The surface this nanobody covers is built mostly from helices, with some strand and loop at its edges, and it mixes aromatic and aliphatic side chains with charged ones. It belongs to deoxyribodipyrimidine photo-lyase from Vibrio, an enzyme that uses light to repair UV-damaged DNA. Nothing here is measured: the structures are predictions, and each verdict on binding reflects how a model judges the computed interface.

The target, which may be just one domain of the enzyme: MKLVWLRRDLRAVDNAALNEALISGEPVCALFVATPQQWQQHDLAPIQADLIYRRLFALQEELSALNVPLLYREVATFADSVDAVQQVAVASGAKQVLANRDYELNEQKRDALAAERLQQHGIDWHSFDDKCVMAPGSV

The starting nanobody: QVQLQESGGGLVQAGGSLRLSCAASGSVFSGYAMGWYRQAPGKQRELVAVIRFDKINYADSVKGRFTISRDNAKNTVYLQMDSLRPEDTAVYYCNAKKLFIETLQYWGQGTQVTVSS

Structure prediction before any mutation:
């Protein structure tokens, strides 16, 4: 089983990590990890939170057409996202976690920690350059 | 951790109107589907209206008479009830259901609506 961790790339089309996961014909699940409390703390989030949830509902239907379930988790902070990904990957029996690269410093550090923790559980981390990465709910 | 408080219930004559309000506290309001349910004595709690983003569903028994709306800035959902009938008599409950976590939902304490003929 392969797990695609979606961050800002909430789309089923032209998604490098998703396309790579689907090549083998193995079962694929997608995961989104929300941080609603952290969104509220930054005041820029109220309109974007609404757009994220609208996008997730549309995305769930798009992924269903590909036989890819969309898994949803909530954590308190950005930093806790690594724990959520690890827990879902282990519980689901994933052999690989695939994600499109984020190029911001804090996101790179988060992804490096995720890769390290997943490897400790025998789960491979694969990242891809997806030049069409957009924030959830972008207009 | 969402807390819901209904208001606006009361006694009204058949054909009259009431507006119910539900104030929410706690986390991000936009992450929930908001709804109104009602329970008459001896009956099961039933859906009246639900709003998710700009999508709205009504029970057949209230279509054209009731209007649900929400004000995200005030963290409040409303139920405008027009052309009230005695069979609309019930306790009306506000409900918040967490999107993508269907088992996570919150209820208000309820507000009594009594419609006399």
């Amino acid at each position: 089983m392969k797990l695609v961790w979606l961050r800002r790339d909430l789309r089923a089309v032209d998604n490098a990590a998703l396309n790579e996961a689907l090549i083998s014909g193995e079962p694929v699940c997608a995961l989104f990890v929300a941080t609603p409390q952290q969104w509220q703390q930054h005041d820029l989030a109220p309109i974007q939170a609404d757009l994220i949830y609208r996008r997730l509902f549309a995305l769930q239907e798009e992924l269903s057409a590909l036989n890819v379930p969309l898994l949803y988790r909530e954590v308190a902070t950005f930093a806790d996202s690594v724990d959520a990904v690890q827990q879902v990957a282990v519980a689901s029996g994933a052999k690989q976690v695939l994600a499109n690269r984020d190029y911001e410093l804090n996101e790179q550090k988060r992804d490096a920690l995720a890769a390290e923790r997943l490897q400790q559980h025998g789960i491979d981390w694969h990242s891809f350059d997806d030049k069409c990465v957009m924030a959830p709910g972008s207009v | 951790q969402v807390q819901l408080q209904e208001s606006g219930g009361g006694l009204v004559q058949a054909g009259g109107s009431l507006r119910l309000s539900c104030a929410a506290s706690g986390s991000v309001f936009s992450g929930y589907a908001m709804g109104w349910y009602r329970q008459a004595p001896g009956k099961q709690r039933e859906l009246v209206a639900v709003i998710r983003f700009d999508k709205i569903n009504y029970a057949d028994s209230v279509k054209g008479r009731f209007t649900i709306s929400r004000d995200n800035a005030k963290n409040t959902v409303y139920l405008q009830m027009d052309s009230l009938r005695p069979e609309d008599t019930a306790v009306y409950y506000c409900n918040a259901k967490k999107l993508f976590i269907e088992t996570l939902q919150y209820w208000g304490q309820g507000t009594q609506v009594t419609v006399s003929s």

Residues are numbered sequentially along each chain, without an antibody numbering scheme. At the start, the binder's CDR1 loop rests V28 against target P36 and S30 against target D50. In CDR2, R52 and F53 both meet target F57, F53 also reaches D50, Y53 and R54, and binder D54 forms a salt bridge with that same R54. CDR3, from K98 to I101, covers target Y53, L56, F57, Y72 and E74. Each round makes a substitution in the best design so far, called the parent, and is judged against it.

Round 1 tries I101R in CDR3, and predicted binding is far weaker. In the parent, I101 lies against target Y72, a hydrophobic side chain on an aromatic ring. With arginine there, the model cannot settle on a reliable placement for the binder, so there are no new contacts to read. A long, charged side chain may be a poor substitute for that compact, greasy one.

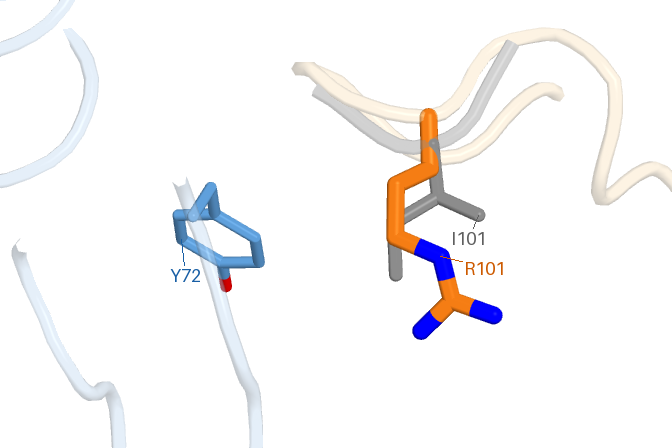
I101R beside target Y72, with the variant laid onto the parent's pose, the old side chain in gray, the new one in orange and the target in blue. Dashes in these pictures mark polar contacts in a single prediction; the text follows the consensus of the predictions, so the two can differ.

In round 2, L99V weakens predicted binding. This CDR3 leucine touches both Y53 and F57 of the target, whereas valine, a carbon shorter, reaches only Y53. The neighboring binder residue F100 also loses its contact with Y53. Valine is still hydrophobic, so the likely problem is reach, along with a small disturbance of the loop.

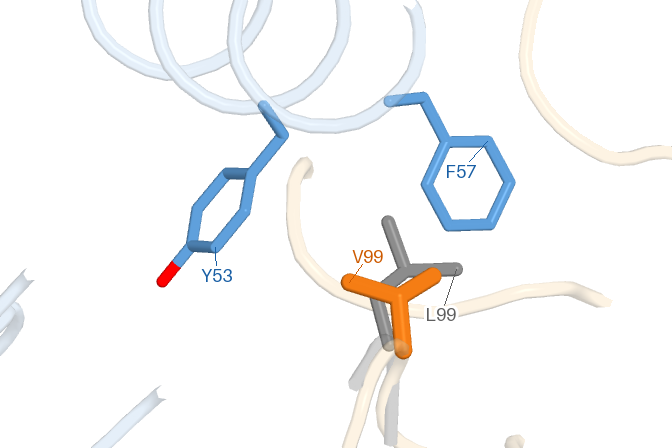
L99V with target residues Y53 and F57.

Round 3 brings V28Y to CDR1, and binding is predicted to be stronger. Valine touches only target P36. Tyrosine keeps that contact, spreads across W39, Q40, L44 and A49, and hydrogen bonds to the backbone of W39, Q40 and L44. Elsewhere, binder S30 gains a hydrogen bond to the backbone of target D50, while binder F53 loses touch with D50. Tyrosine seems suited to this spot because it offers a broad ring for the nonpolar surface and a hydroxyl for exposed backbone groups. The V28Y design becomes the parent.

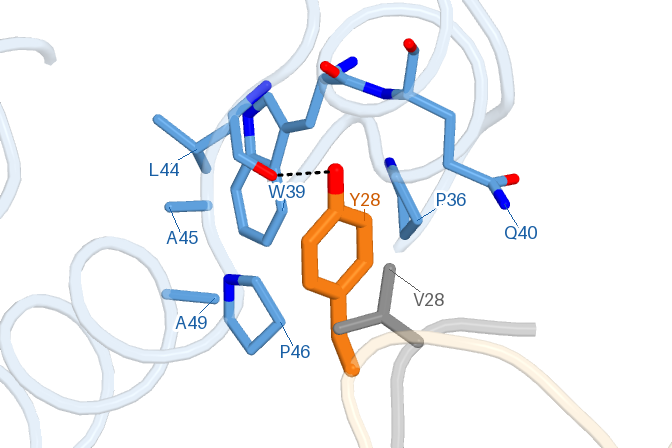
V28Y among target residues P36, W39, Q40, L44, A45, P46 and A49.

Round 4 applies I101R to this new parent, and predicted binding comes out weaker. This time the model does place the binder, and arginine lies against target Y72 as isoleucine does. It gains no salt bridge or hydrogen bond that might pay for bringing a charge to the interface. Having lost on both backgrounds, arginine looks less suitable here than isoleucine.

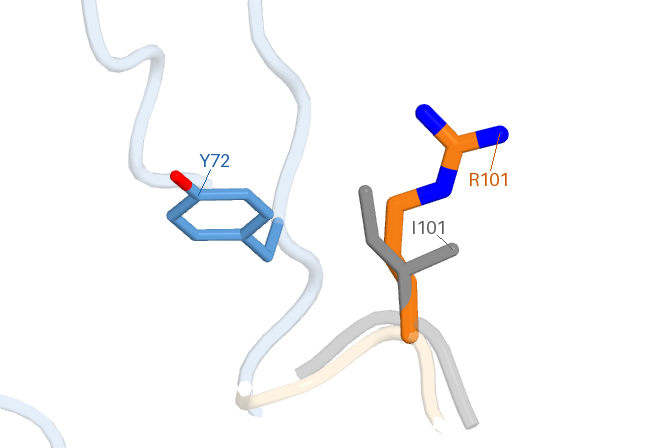
I101R next to target Y72.

With K98H in round 5, the prediction is for stronger binding. In the parent, this CDR3 lysine hydrogen bonds to target Y53, leans on Y72 and forms a salt bridge with E74. Histidine keeps the Y72 contact and hydrogen bonds to E74, but gives up the bond to Y53. Binder Y28 also picks up target P46, and binder L99 loses Y53.

Trading away a salt bridge sounds costly, and the contacts alone do not explain the gain. One possibility is that a short, fairly rigid ring sits beside Y72 more comfortably than a flexible lysine while still giving E74 a partner. K98H joins V28Y in the parent.

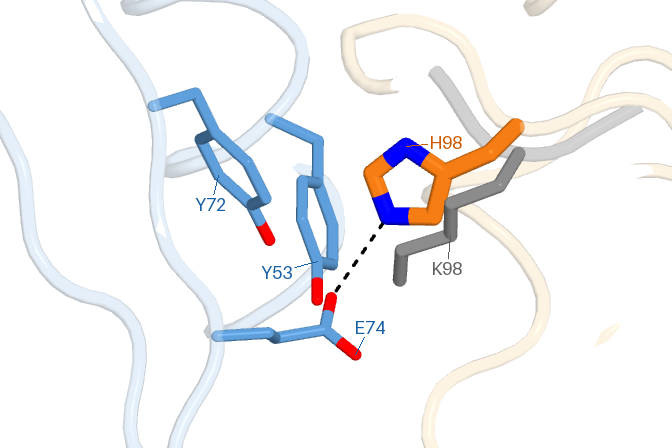
K98H with target residues Y53, Y72 and E74.

Round 6 tests F100L, which gives weaker predicted binding. The CDR3 phenylalanine sits among target Y53, L56, F57 and Y72, a largely aromatic cluster. Leucine holds on to L56 and Y72 but misses Y53 and F57. Hydrophobic character alone appears insufficient, and the wide, flat ring is probably what spans the patch.

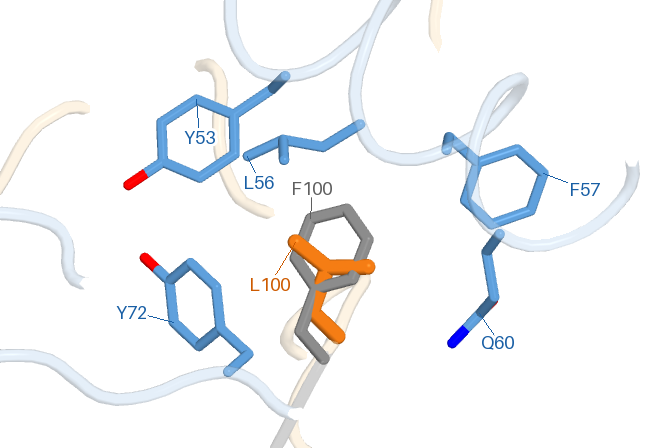
F100L among target residues Y53, L56, F57, Q60 and Y72.

S27I, in round 7, makes predicted binding much weaker. Serine at this CDR1 position only grazes target P36 and Q40, and isoleucine finds no lasting contact at all. The telling changes are next door, where binder Y28 loses its hydrogen bonds to the backbone of target W39, Q40 and L44. Y28 and binder S30 now touch target Y53, and S30 also meets A49, but these contacts evidently do not compensate. The bulky, branched side chain may reshape the loop enough to unseat the tyrosine.

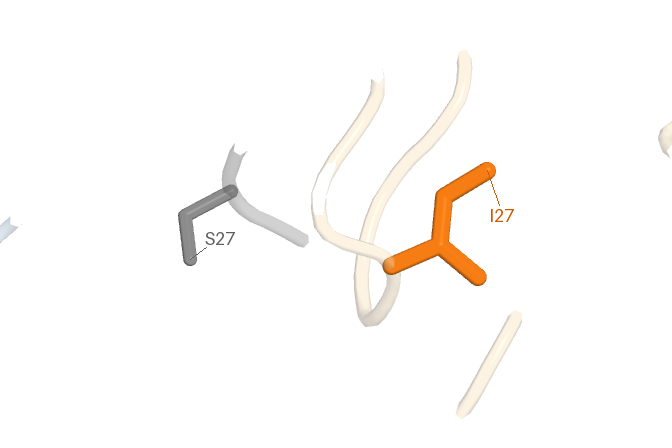
S27I, with the old binder laid onto the new pose and no target residue near enough to draw.

Round 8 makes the substitution F100T, and predicted binding falls sharply. The binder adopts a different pose, in which threonine lies by target P36, W39 and A49, away from the Y53, L56, F57 and Y72 cluster that phenylalanine occupies. These new contacts belong to another arrangement of the complex, so they are not additions to the old interface. Taken with the leucine result, this suggests that F100 anchors the binder and that a small, polar side chain cannot do that job.

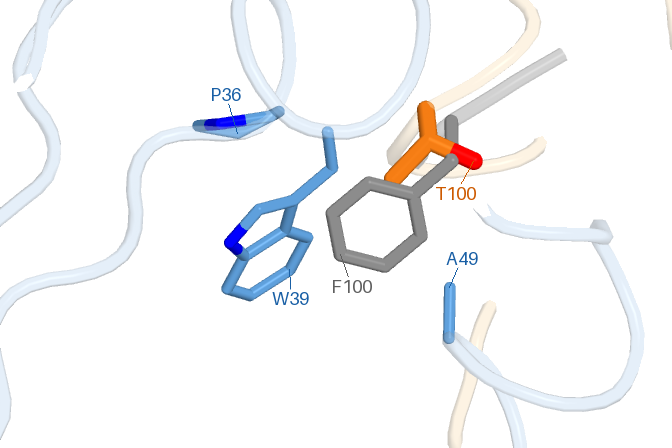
F100T near target P36, W39 and A49, with the old binder laid onto the new pose.

Predicted binding is weaker with D54N in round 9. The aspartate in the binder's CDR2 forms a salt bridge with target R54, while asparagine makes only glancing contact with it. Because the two side chains are nearly the same size and shape, the missing negative charge is the most likely cause.

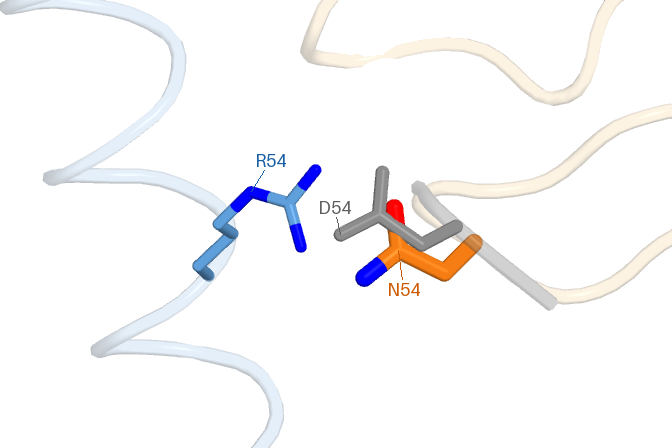
Binder substitution D54N opposite target R54.

Round 10 puts D54T at the same position, and it too weakens predicted binding. The salt bridge again gives way to a marginal contact with target R54. Neither an amide nor a hydroxyl stands in for the carboxylate, which supports the idea that charge pairing matters here.

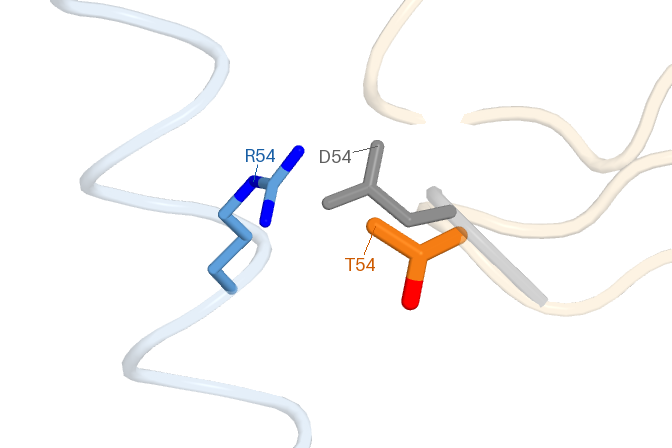
Binder substitution D54T opposite target R54.

In round 11 the substitution is S30T, and the model expects weaker binding. Threonine rests against target D50 just as serine does, but the binder's pose shifts. The only chemical difference is an added methyl group, so this part of CDR1 may sit too close to the target helix to accept a branched side chain.

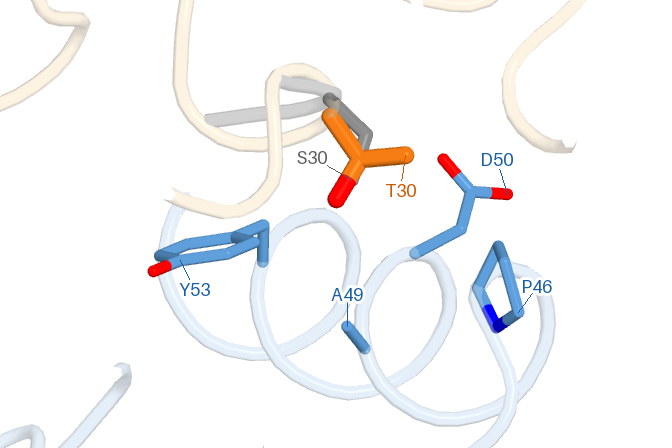
S30T with target residues P46, A49, D50 and Y53.

Round 12 tries G31F in CDR1, with weaker predicted binding as the result. Glycine hardly meets target Y53, whereas phenylalanine reaches P36, W39, Y53 and E74. Binder S30 also gains a hydrogen bond to target D50, though binder Y28 loses P46. The interface looks richer, so the contacts do not account for the outcome. Perhaps the loop needs glycine's backbone freedom, or the ring crowds the acidic E74.

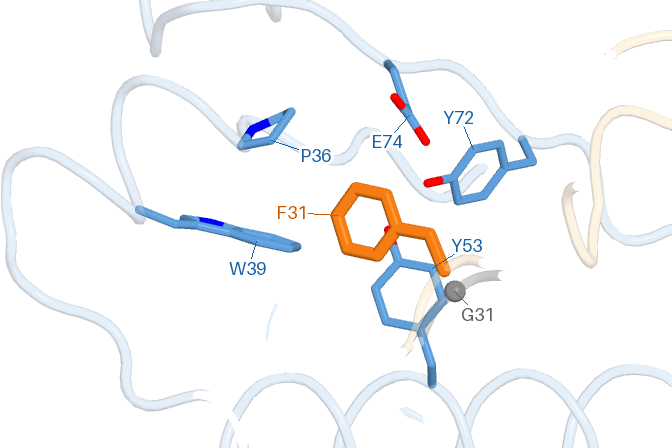
G31F among target residues P36, W39, Y53, Y72 and E74.

Y28F follows in round 13, and predicted binding weakens. Removing the tyrosine's hydroxyl eliminates the hydrogen bonds to the backbone of target W39, Q40 and L44. The ring still touches P36, W39 and Q40, but it no longer reaches L44, P46 or A49, and the pose shifts. This clean comparison suggests that the hydroxyl holds the ring in place as well as making bonds of its own.

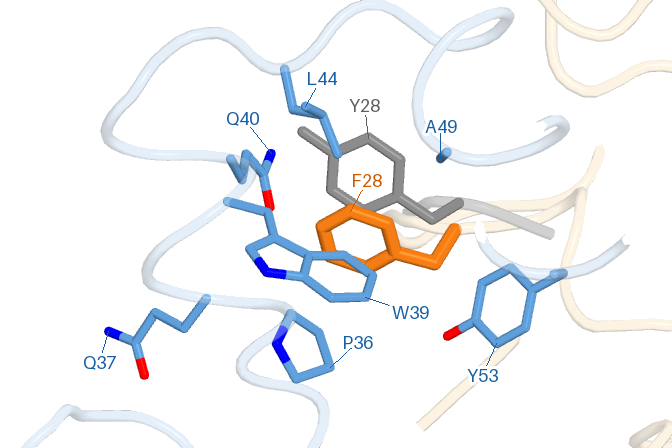
Y28F with target residues P36, Q37, W39, Q40, L44, A49 and Y53.

For F53G in round 14, binding is predicted to be far weaker. The binder's F53, in CDR2, lies across target Y53, R54 and F57, and glycine has no side chain to keep any of those contacts. Binder N72 gains a hydrogen bond to target D50 and binder I101 meets target E74, without making up the loss. The phenyl ring probably supplies an important piece of buried surface against this helix.

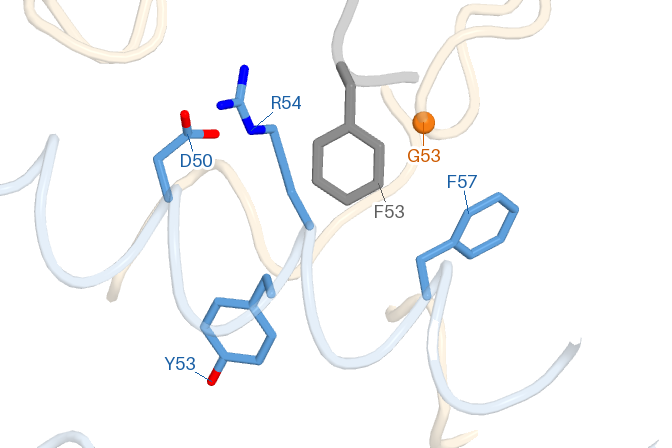
Binder substitution F53G facing target D50, Y53, R54 and F57.

Round 15 introduces S30V, and predicted binding drops steeply. Serine sits against target D50 in the parent, but with valine the model finds no trustworthy pose. Valine is branched like threonine and also lacks a hydroxyl, so it would present only hydrocarbon to an acidic neighbor. Both results fit a position that prefers something small and polar.

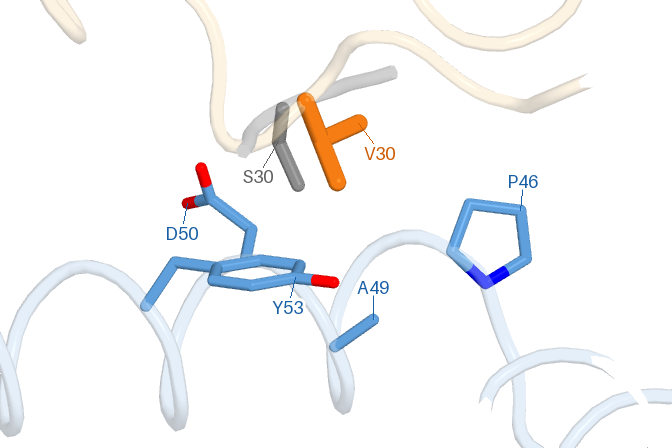
S30V laid onto the parent's pose, near target P46, A49, D50 and Y53.

In round 16, Y28I leads to much weaker predicted binding. Of the tyrosine's contacts, isoleucine keeps only target P36, and all the backbone hydrogen bonds disappear. The pose shifts, and binder S30 comes to touch target Y53. Phenylalanine, which keeps the ring, costs less than isoleucine, which keeps neither ring nor hydroxyl, so both features appear to contribute.

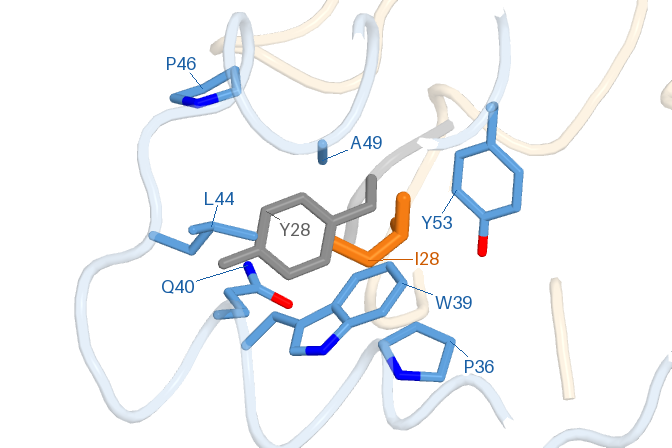
Y28I with target residues P36, W39, Q40, L44, P46, A49 and Y53.

Round 17 tests F29I in CDR1, and predicted binding is stronger. Neither the old side chain nor the new one makes a persistent contact with the target, but the neighbors change. The backbone of binder S27 gains a hydrogen bond to target Q40, and binder S30 gains one to D50, while the side chain of binder Y28 lets go of its nonpolar contact with target L44.

The effect is presumably indirect, with isoleucine letting the loop settle into a better shape. The S30 bond is unlikely to be the whole explanation, since it also appears with G31F. F29I is carried into the parent.

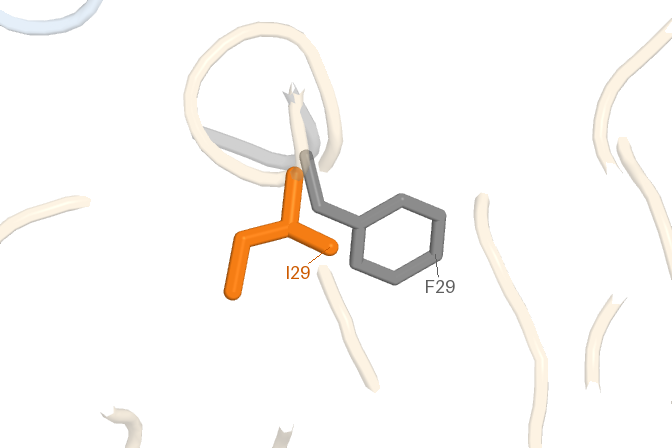
F29I, with no target residue close enough to draw.

F53W in round 18 yields weaker predicted binding. Tryptophan in CDR2 touches target Y53, R54 and F57, just as phenylalanine does, so the contacts leave the loss unexplained. The larger ring system may simply fit less neatly. With glycine also losing, phenylalanine is the best match among the sizes tried.

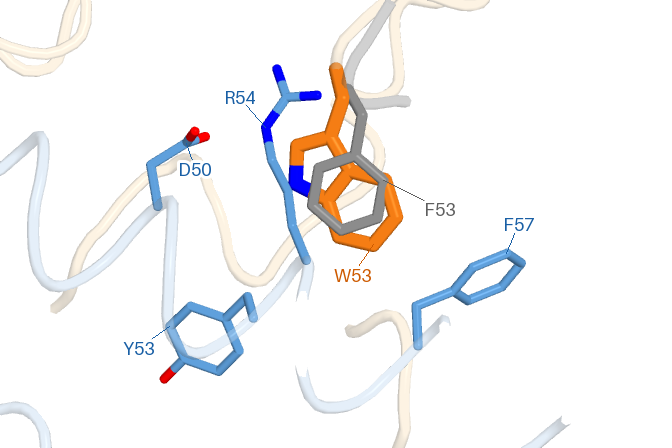
Binder substitution F53W facing target D50, Y53, R54 and F57.

The best design overall is V28Y/F29I/K98H. Its predicted binding is far stronger than that of the starting nanobody, and the model is confident in its interface.

Its sequence: QVQLQESGGGLVQAGGSLRLSCAASGSYISGYAMGWYRQAPGKQRELVAVIRFDKINYADSVKGRFTISRDNAKNTVYLQMDSLRPEDTAVYYCNAKHLFIETLQYWGQGTQVTVSS

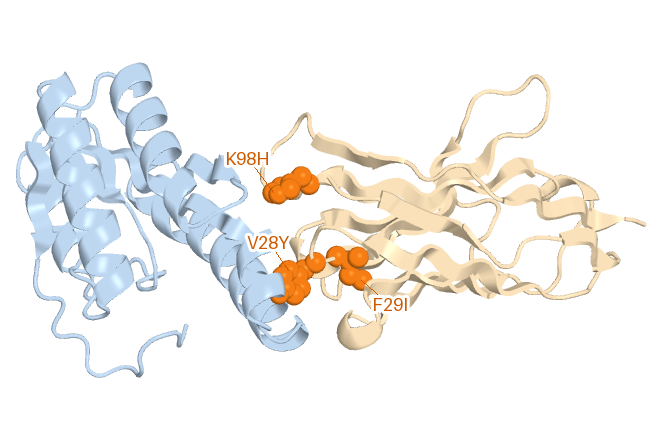
The whole final complex, with the target in pale blue, the binder in pale orange and the side chains that differ from the start as orange spheres.

For this target, the predictions favor an interface carried by aromatic side chains from each CDR. Binder position 28 does best with tyrosine, whose ring covers target P36, W39, Q40, P46 and A49, and which in the final design hydrogen bonds to the backbone of Q40 and L44. Phenylalanine is preferred at binder position 53, against target Y53, R54 and F57, and at position 100, among target Y53, L56, F57 and Y72.

Around these anchors, the predictions favor a negative charge at binder position 54 for target R54, histidine at 98 for target Y72 and E74, and a small serine at 30 for target D50. Leucine is preferred to valine at binder position 99, and isoleucine to phenylalanine at 29, where it probably shapes the loop. The changes to avoid are shrinking the aromatic anchors, enlarging F53 to tryptophan, neutralizing D54, replacing I101 with arginine, and adding bulk at binder positions 27, 30 or 31, even when that bulk brings new contacts.